# Minibinder variants against a YbaK domain-containing protein

The target is a YbaK/aminoacyl-tRNA synthetase-associated domain-containing protein from Embryophyta.

Target sequence: MVEEAAARVAALEQRQLFILQSIANLELRLSGIKKLESSGGHTGSSAGDCTSEDPIERREPAKTPICDIVEQRLSKLLQAAGASEFVFKTVPSDYYDRSYEQRRDLLSAASVDHLCKSIVMVNTQAHESVKDCSDRKNSKYYVIVIQYTARLNAEKVKAFVHSLNEGKIPKKRFNLRLAPEEESNQLTGFEHNAVTPIGMRTDIPVILSDAIVQLSPRFFWLGGGEVDLKLGTKTDEFIKIVKPFITDCTY

Starting binder: MEEQFEKLERMLDVAEEMLEELRDMMEDEDIDMKAFKEVLKDAKRHFRDYRKEMEKLKKMKKKAKKNQ

Here is the predicted structure of the unmutated complex.
């Protein structure tokens, strides 16, 4: 097991070396294109000082290729499921350092209450026969969607999930806690700040806060599968596609 | 630890896809140099984020050795 972990680290290090070499090769090819445009200058003595004073903060956030790939995949999933009223937006890399009001303005959200997040929870008291998420009423994991402005009430979630089983499973078999980041990433296929119920690797049952359903307008924002990517979606389309449980799960 | 390995592997998968895109842009007759430079910059940023996650794995490996 320790030797297996060391071998996997070595494999990762080999892949990263190849990627670094590929980036360097692309930069060399780019420089070659630049020299051709310059019409064959053979003087390489330019000690040019490349001190540019253009601050990066003045530019709006660049759309990254990883965000493009994720947006394309999730857009195809949403369109195939019949969604027509959704939008993806890229946000600045300092988005999570900004106030809720600033985040609202960046997304053109109707209010700070329309800003939502997804939380992966694990049932730490599930019977050993509960190994996956195939039984929606007694799943190992749940994804809870709540507003930024709300505080998750785990006891309400526990009571709700227990109630789904009509008393057939004792209350002691339910203890819902935040899933470790590593488990969340593995199950969803998304990073911690990027979790979204659309396009998860595992079909995890979703619980949607009833407070979100009551918002006006009926359009809210949540993670879009990457840290810098947000998804705005129509509430009725989200419910139709995701088929979440809807319950009171906040303080 | 297994979840961190898979995260790093996914990040490298994405980096490789970005490199394929850059190579395809290099082969196109209508190379958009501004777009190419932006994608390359983003690939470098993504790889920097990967290195941060690799440091987390190394810390987890050290903890696992001490706890065994």
């Amino acid at each position: 097991m320790v030797e297996e972990a060391a071998a996997r680290v070595a494999a990762l290090e080999q892949r990263q070396l190849f990627i670094l070499q590929s980036i360097a090769n692309l930069e060399l090819r780019l420089s070659g294109i630049k020299k051709l445009e310059s019409s064959g200058g053979h003087t390489g003595s330019s000690a040019g000082d490349c001190t540019s004073e253009d601050p990066i903060e003045r530019r709006e956030p660049a759309k990254t290729p990883i965000c493009d790939i994720v947006e394309q995949r999730l857009s195809k999933l949403l369109q195939a499921a019949g969604a027509s009223e959704f939008v993806f937006k890229t946000v600045p890399s300092d988005y999570y350092d900004r106030s809720y009001e600033q985040r609202r303005d960046l997304l053109s959200a109707a209010s700070v209450d329309h800003l939502c997040k997804s939380i992966v929870m694990v049932n730490t008291q599930a019977h050993e026969s509960v190994k996956d998420c195939s039984d929606r009423k007694n799943s190992k994991y749940y994804v809870i969607v709540i507003q930024y402005t709300a505080r998750l009430n785990a006891e309400k979630v526990k009571a709700f999930v227990h109630s789904l089983n009509e008393g057939k499973i004792p209350k002691k078999r339910f203890n819902l806690r935040l899933a470790p980041e590593e488990e969340s990433n593995q199950l969803t296929g998304f990073e911690h700040n990027a979790v979204t119920p659309i396009g998860m690797r595992t079909d995890i049952p979703v619980i949607l806060s009833d407070a979100i359903v009551q918002l006006s307008p009926r359009f809210f924002w949540l993670g879009g599968g990457e840290v810098d990517l947000k998804l705005g979606t129509k509430t009725d389309e989200f419910i139709k596609i995701v088929k979440p449980f809807i319950t009171d799960c906040t303080y | 630890m297994e979840e961190q390995f898979e995260k790093l592997e996914r990040m490298l998968d994405v980096a490789e896809e970005m490199l394929e895109e850059l190579r395809d842009m290099m082969e196109d007759e209508d190379i958009d140099m501004k777009a190419f430079k932006e994608v390359l910059k983003d690939a470098k940023r993504h790889f920097r984020d990967y290195r941060k996650e690799m440091e987390k794995l190394k810390k987890m490996k050290k903890k696992a050795k001490k706890n065994q």

All structures and binding outcomes here are computed predictions, not measurements.

## 1. K58Y

The binder bearing K58Y is predicted to engage the target more tightly than the starting design does. In the binder's second helix, Lys58 only grazes target Glu13, whereas Tyr58 hydrogen-bonds to it. That bond may explain the gain, though the pose also shifts. The mutation is carried forward.

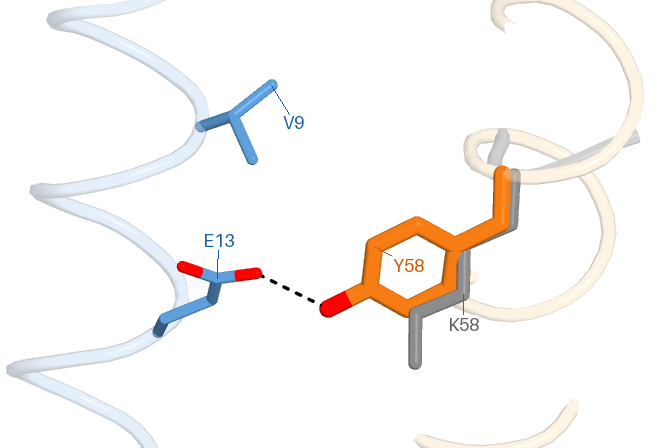
K58Y near target Val9 and Glu13 (blue), with the old side chain (gray) overlaid on the pose of the new one (orange). These views use one predicted model apiece and draw its polar contacts as dashes; the text follows the consensus of the predictions, so the two can differ.

## 2. L19M, L22F, R23E

With L19M, L22F and R23E applied, predicted binding is reduced. In the binder's first helix, Met19 trades target Ile19 for Ile23, Phe22 keeps the contact with target Leu26, and Glu23 loses arginine's hydrogen bond to target Ser22. The binder also moves, and no single cause stands out. The mutant is dropped.

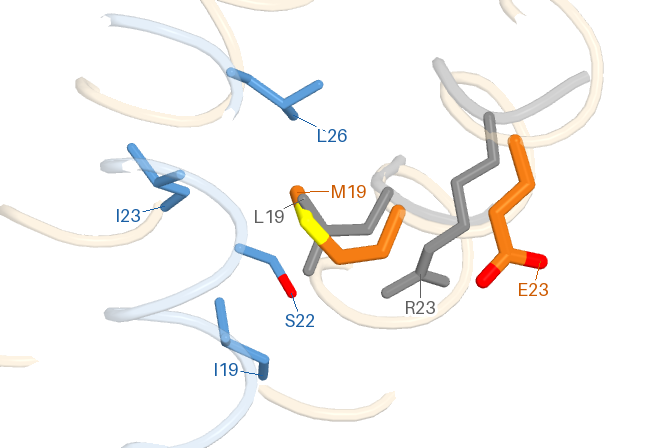
L19M and R23E near target Ile19, Ser22, Ile23 and Leu26.

## 3. R23Y, E29P

R23Y with E29P leaves predicted affinity about as it is. In a shifted pose, binder Tyr23 lies against target Ser22 and Leu26, perhaps offsetting the lost hydrogen bond to Ser22. Binder loop position 29 makes no lasting contact before or after. Neither mutation is kept.

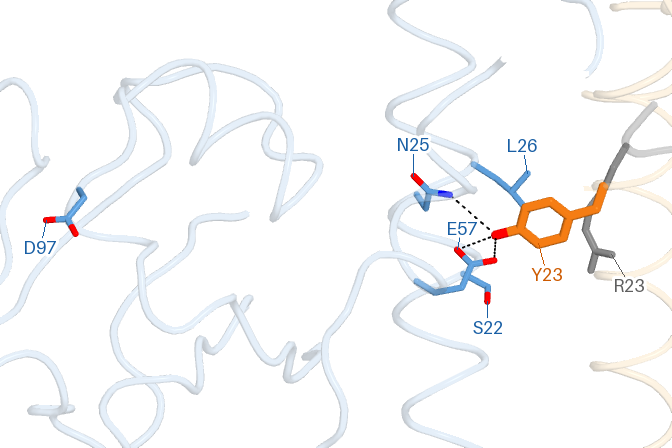
R23Y near target Ser22, Asn25 and Leu26.

## 4. A15I, K37E, R51M

The A15I, K37E, R51M mutant is modelled as binding more strongly than the best design so far. Binder Ile15 rests on target Ile19, which alanine hardly reached. Binder Glu37 forms a salt bridge with target Lys34, which lysine could not do. Binder Met51 meets target Gln16 and Ala110, where arginine had no stable partner. Fuller packing and matched charge may both contribute, and all three mutations are kept.

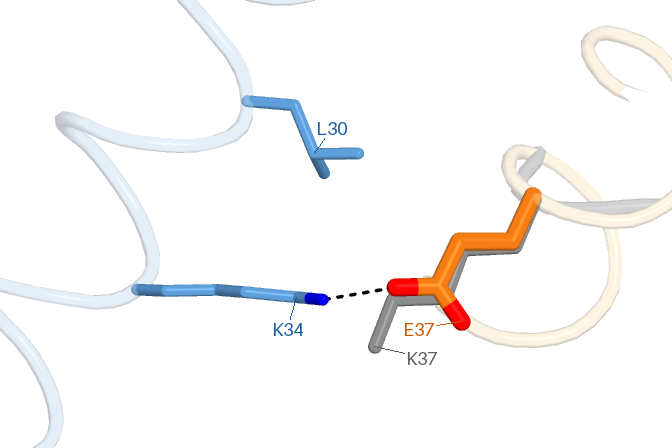
K37E near target Leu30 and Lys34.

## 5. Y50N, K61I

If Y50N and K61I are introduced, binding is expected to improve. Binder Asn50 retains tyrosine's hydrogen bond to target Gln16 without the ring's packing, and binder position 61 still only brushes target Val9. Binder Met51 gains target Ser108, but the contacts do not clearly explain the improvement. Both mutations are kept.

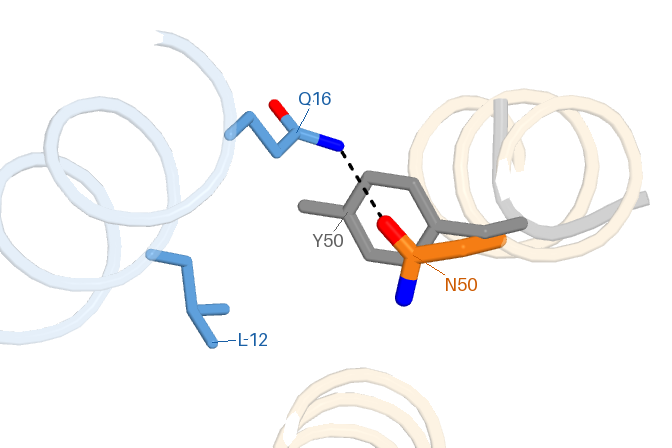
Y50N near target Leu12 and Gln16.

## 6. L12F, D13L, E27D

With L12F, D13L and E27D in place, computed binding is about the same as for the best design so far. Binder Phe12 extends leucine's reach to target Gln16 and Ile19, while binder positions 13 and 27 lose their salt bridges to target Arg15 and Arg29, respectively. Gains and losses may cancel. The mutant is set aside.

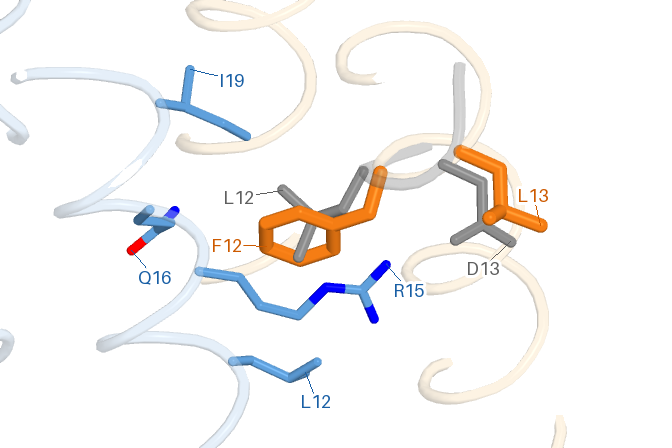
L12F and D13L near target Leu12, Arg15, Gln16 and Ile19.

## 7. E6K, L8A, K41A

The binder bearing E6K, L8A and K41A is predicted to engage less tightly than the best design so far. Binder Ala8 still meets target Leu12 but offers less nonpolar surface, and binder Lys6 brings positive charge near target Arg8. Either could hurt. Binder position 41 also loses a faint contact with target Ile56. None is retained.

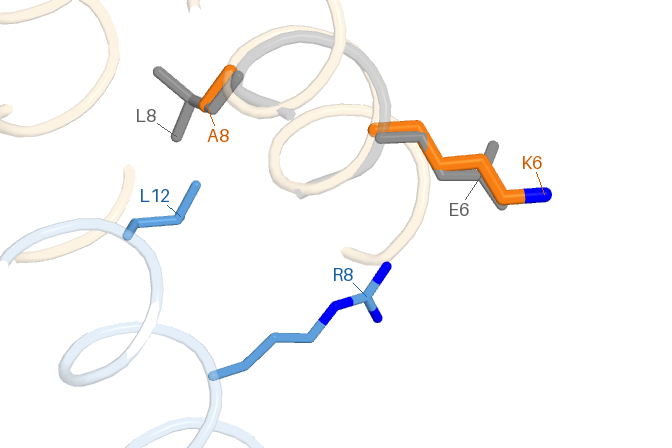
L8A and E6K near target Arg8 and Leu12.

## 8. F47I, R48N

With F47I and R48N applied, modelled binding is reduced. Binder Ile47 keeps phenylalanine's contacts with target Gln16, Ile19 and Leu20 but misses Ser108. Binder Asn48, being neutral, loses the salt bridge to target Asp105. Either loss could matter, and the pair is dropped.

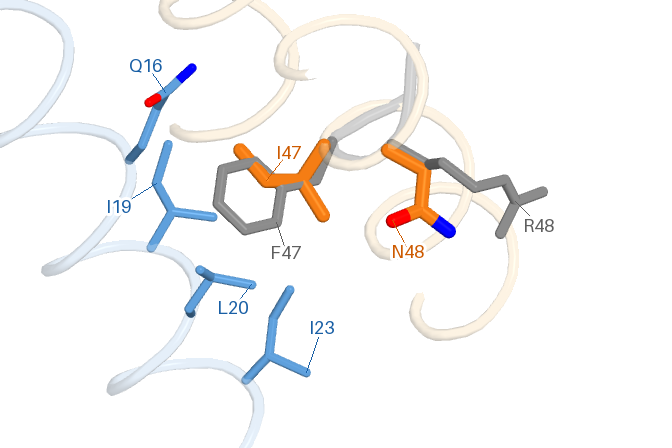
F47I and R48N near target Gln16, Ile19, Leu20 and Ile23.

## 9. F47D

F47D alone weakens predicted affinity. Binder Phe47 sits against target Gln16, Ile19, Leu20 and Ser108, whereas aspartate merely skims target Ile19, Ile23 and Ser108. A short, charged side chain probably suits this largely nonpolar patch poorly. The binder keeps Phe47.

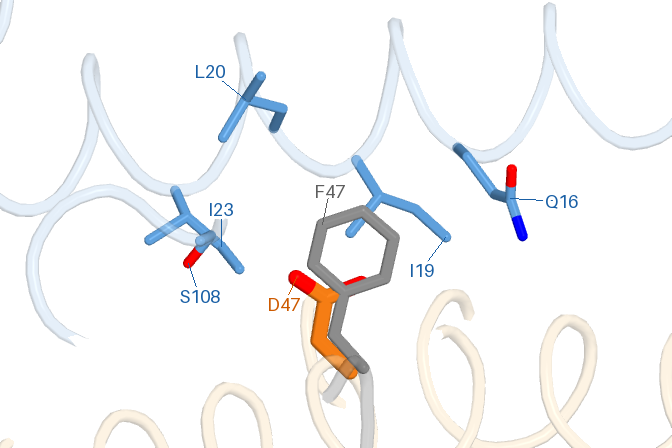
F47D near target Gln16, Ile19, Leu20, Ile23 and Ser108.

## 10. R48Y

The R48Y mutant is modelled as binding less strongly than the best design so far. Binder Tyr48 hydrogen-bonds to the target backbone at Ser108 and Ala110 and leans on target Ala109 and Ala110. These contacts apparently do not repay the loss of arginine's salt bridge to target Asp105 and of nearby packing against target Ser108. The binder keeps Arg48.

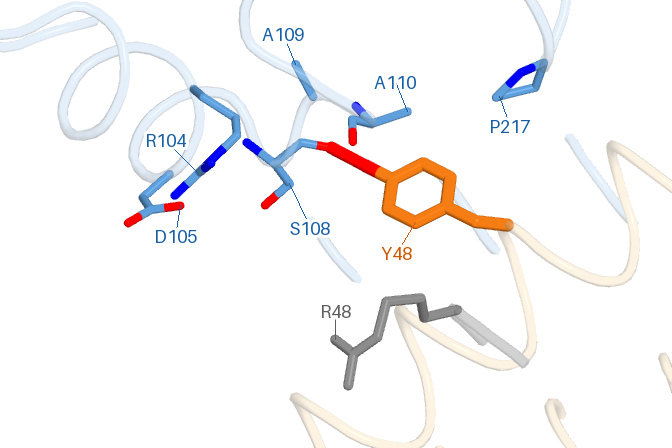
R48Y near target Arg104, Asp105, Ser108, Ala109 and Ala110.

## 11. E55S

If E55S is introduced, binding is expected to suffer. Binder Glu55 only grazes target Ser216, and serine has no lasting contact. So small a difference does not explain the result. The mutation is dropped.

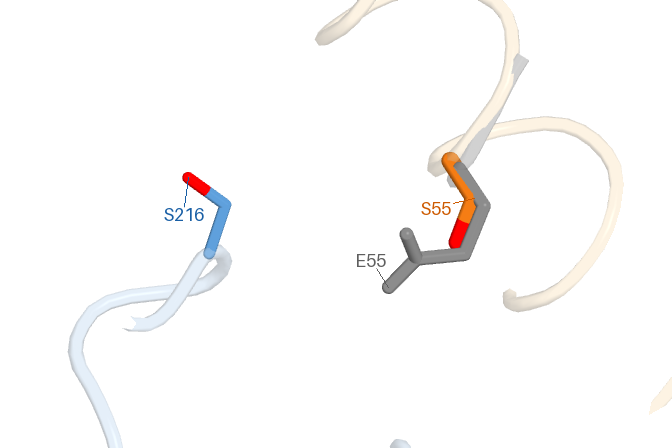
E55S near target Ser216.

## 12. E6D, E37W, K44F

With E6D, E37W and K44F in place, computed binding is far weaker than for the best design so far. Binder Trp37 and Phe44 find new packing but give up salt bridges to target Lys34 and Glu27, respectively. Those losses may outweigh the new bridge from binder Asp6 to target Arg8. None is kept.

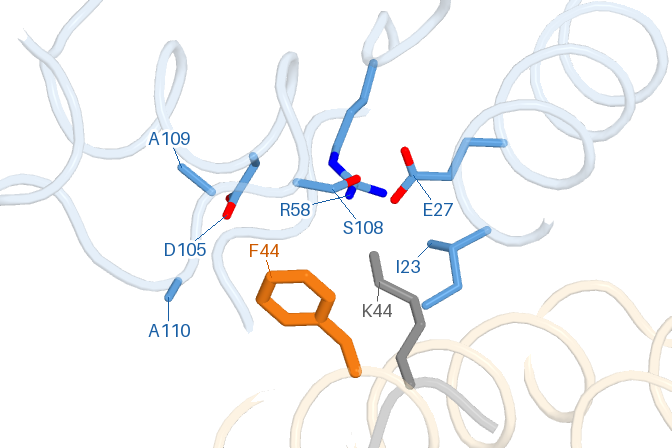
K44F near target Ile23, Glu27, Ser108 and Ala109.

## 13. I15V, R23D, K41V

The binder bearing I15V, R23D and K41V is predicted to engage less tightly than the best design so far. Binder Val15 still meets target Ile19, with less bulk, and binder position 41 loses its light touch on target Ile56. Binder Asp23 swaps faint contacts for a salt bridge to target Arg29, so the contacts give no clear cause. The mutant is dropped.

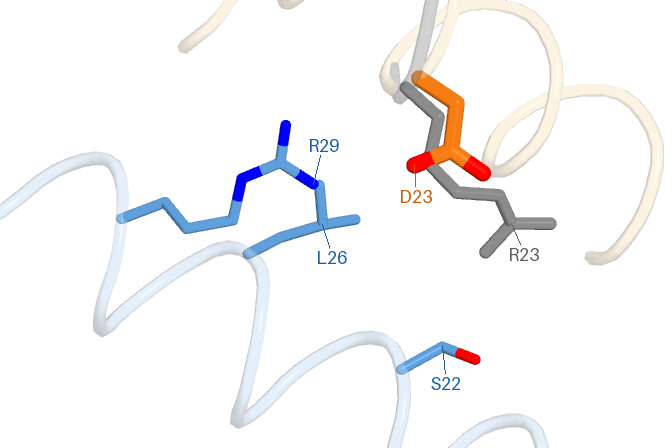
R23D near target Ser22, Leu26 and Arg29.

## 14. F5T, L8F, M54E

With F5T, L8F and M54E applied, predicted binding is greatly reduced. Binder Phe5 covers target Ala5, Arg8, Val9 and Leu12, of which threonine retains only Arg8. Binder Glu54 hydrogen-bonds to target Gln16 but loses methionine's contact with target Leu12 and sits beside target Glu13. Binder Phe8 keeps target Leu12 and adds Gln16. Lost nonpolar packing and repulsion between the glutamates are plausible causes. None is retained.

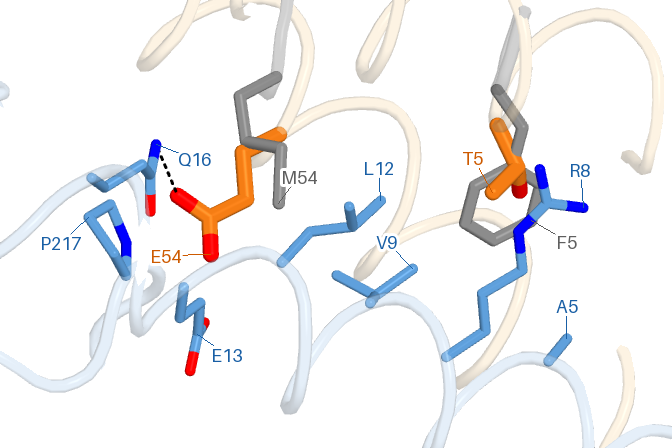
M54E and F5T near target Arg8, Val9, Leu12, Glu13 and Gln16.

## 15. F5Y, K44R

F5Y with K44R leaves predicted affinity roughly unchanged. Binder Tyr5 holds target Arg8 and Leu12 but releases Ala5 and Val9. Binder Arg44 preserves the bridge to target Glu27 and adds hydrogen bonds to the target backbone at Asp105 and Leu106, though it nears the like-charged target Lys89. Conserved chemistry may explain the tolerance. The pair is not adopted.

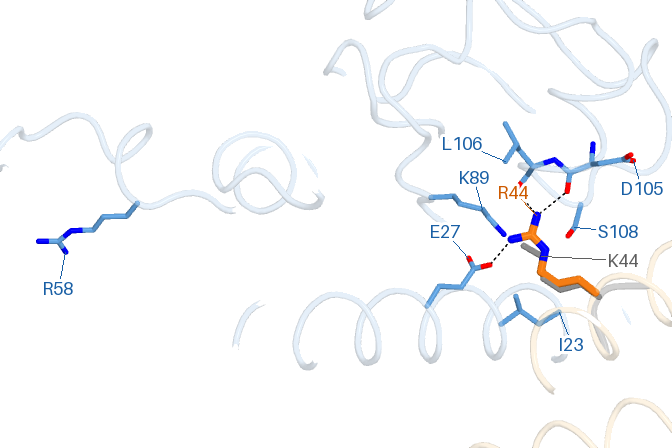
K44R near target Glu27, Lys89, Asp105 and Leu106.

## 16. L12W, E37F, M51W

The L12W, E37F, M51W mutant is modelled as binding far less strongly than the best design so far. Binder position 12 moves from target Leu12 and Arg15 to Gln16 and Ile19. Binder Phe37 loses the bridge to target Lys34, and binder Trp51 leaves target Ser108 and Ala110 for other surfaces. The pose shifts, and binder Met26 and Met33 lose target Ile33, suggesting that the added bulk disturbs the fit. The mutant is dropped.

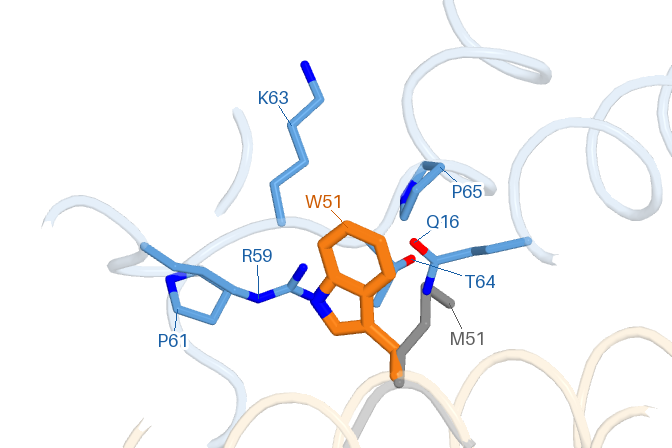
M51W near target Gln16, Arg59, Thr64 and Pro65.

## Overall best design and what the predictions favor

Mutant 5 ranks best, with predicted binding far stronger than that of the start. It carries A15I, K37E, Y50N, R51M, K58Y and K61I.

Final binder: MEEQFEKLERMLDVIEEMLEELRDMMEDEDIDMKAFEEVLKDAKRHFRDNMKEMEKLYKMIKKAKKNQ

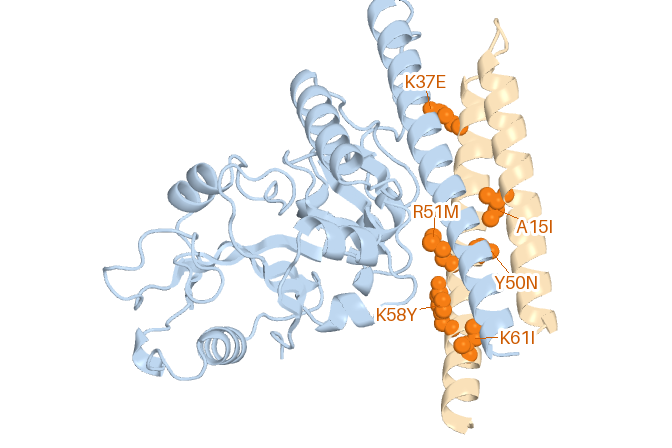
The final complex, with the target pale blue, the binder pale orange and side chains that differ from the start as orange spheres.

The predictions favor a nonpolar binder face along the target helix running through Leu12, Ile19, Leu26 and Leu30. Binder Phe47 has the most direct support. Combined mutations also point to an aromatic ring at binder position 5, leucine at 8, isoleucine at 15 and methionine at 51 and 54.

Around that face, they favor matched polar partners. Single mutations support binder Tyr58 with target Glu13 and binder Arg48 with target Asp105. Grouped mutations support binder Glu37 with target Lys34 and a positive side chain at binder position 44 with target Glu27. Binder Glu55 and the Asn50/Ile61 pair are favored for unclear reasons.

They argue against acidic residues at binder positions 47 and, less certainly, 54, and against replacing the salt bridges at binder positions 37, 44 and 48 with aromatic rings, even when those rings find new contacts.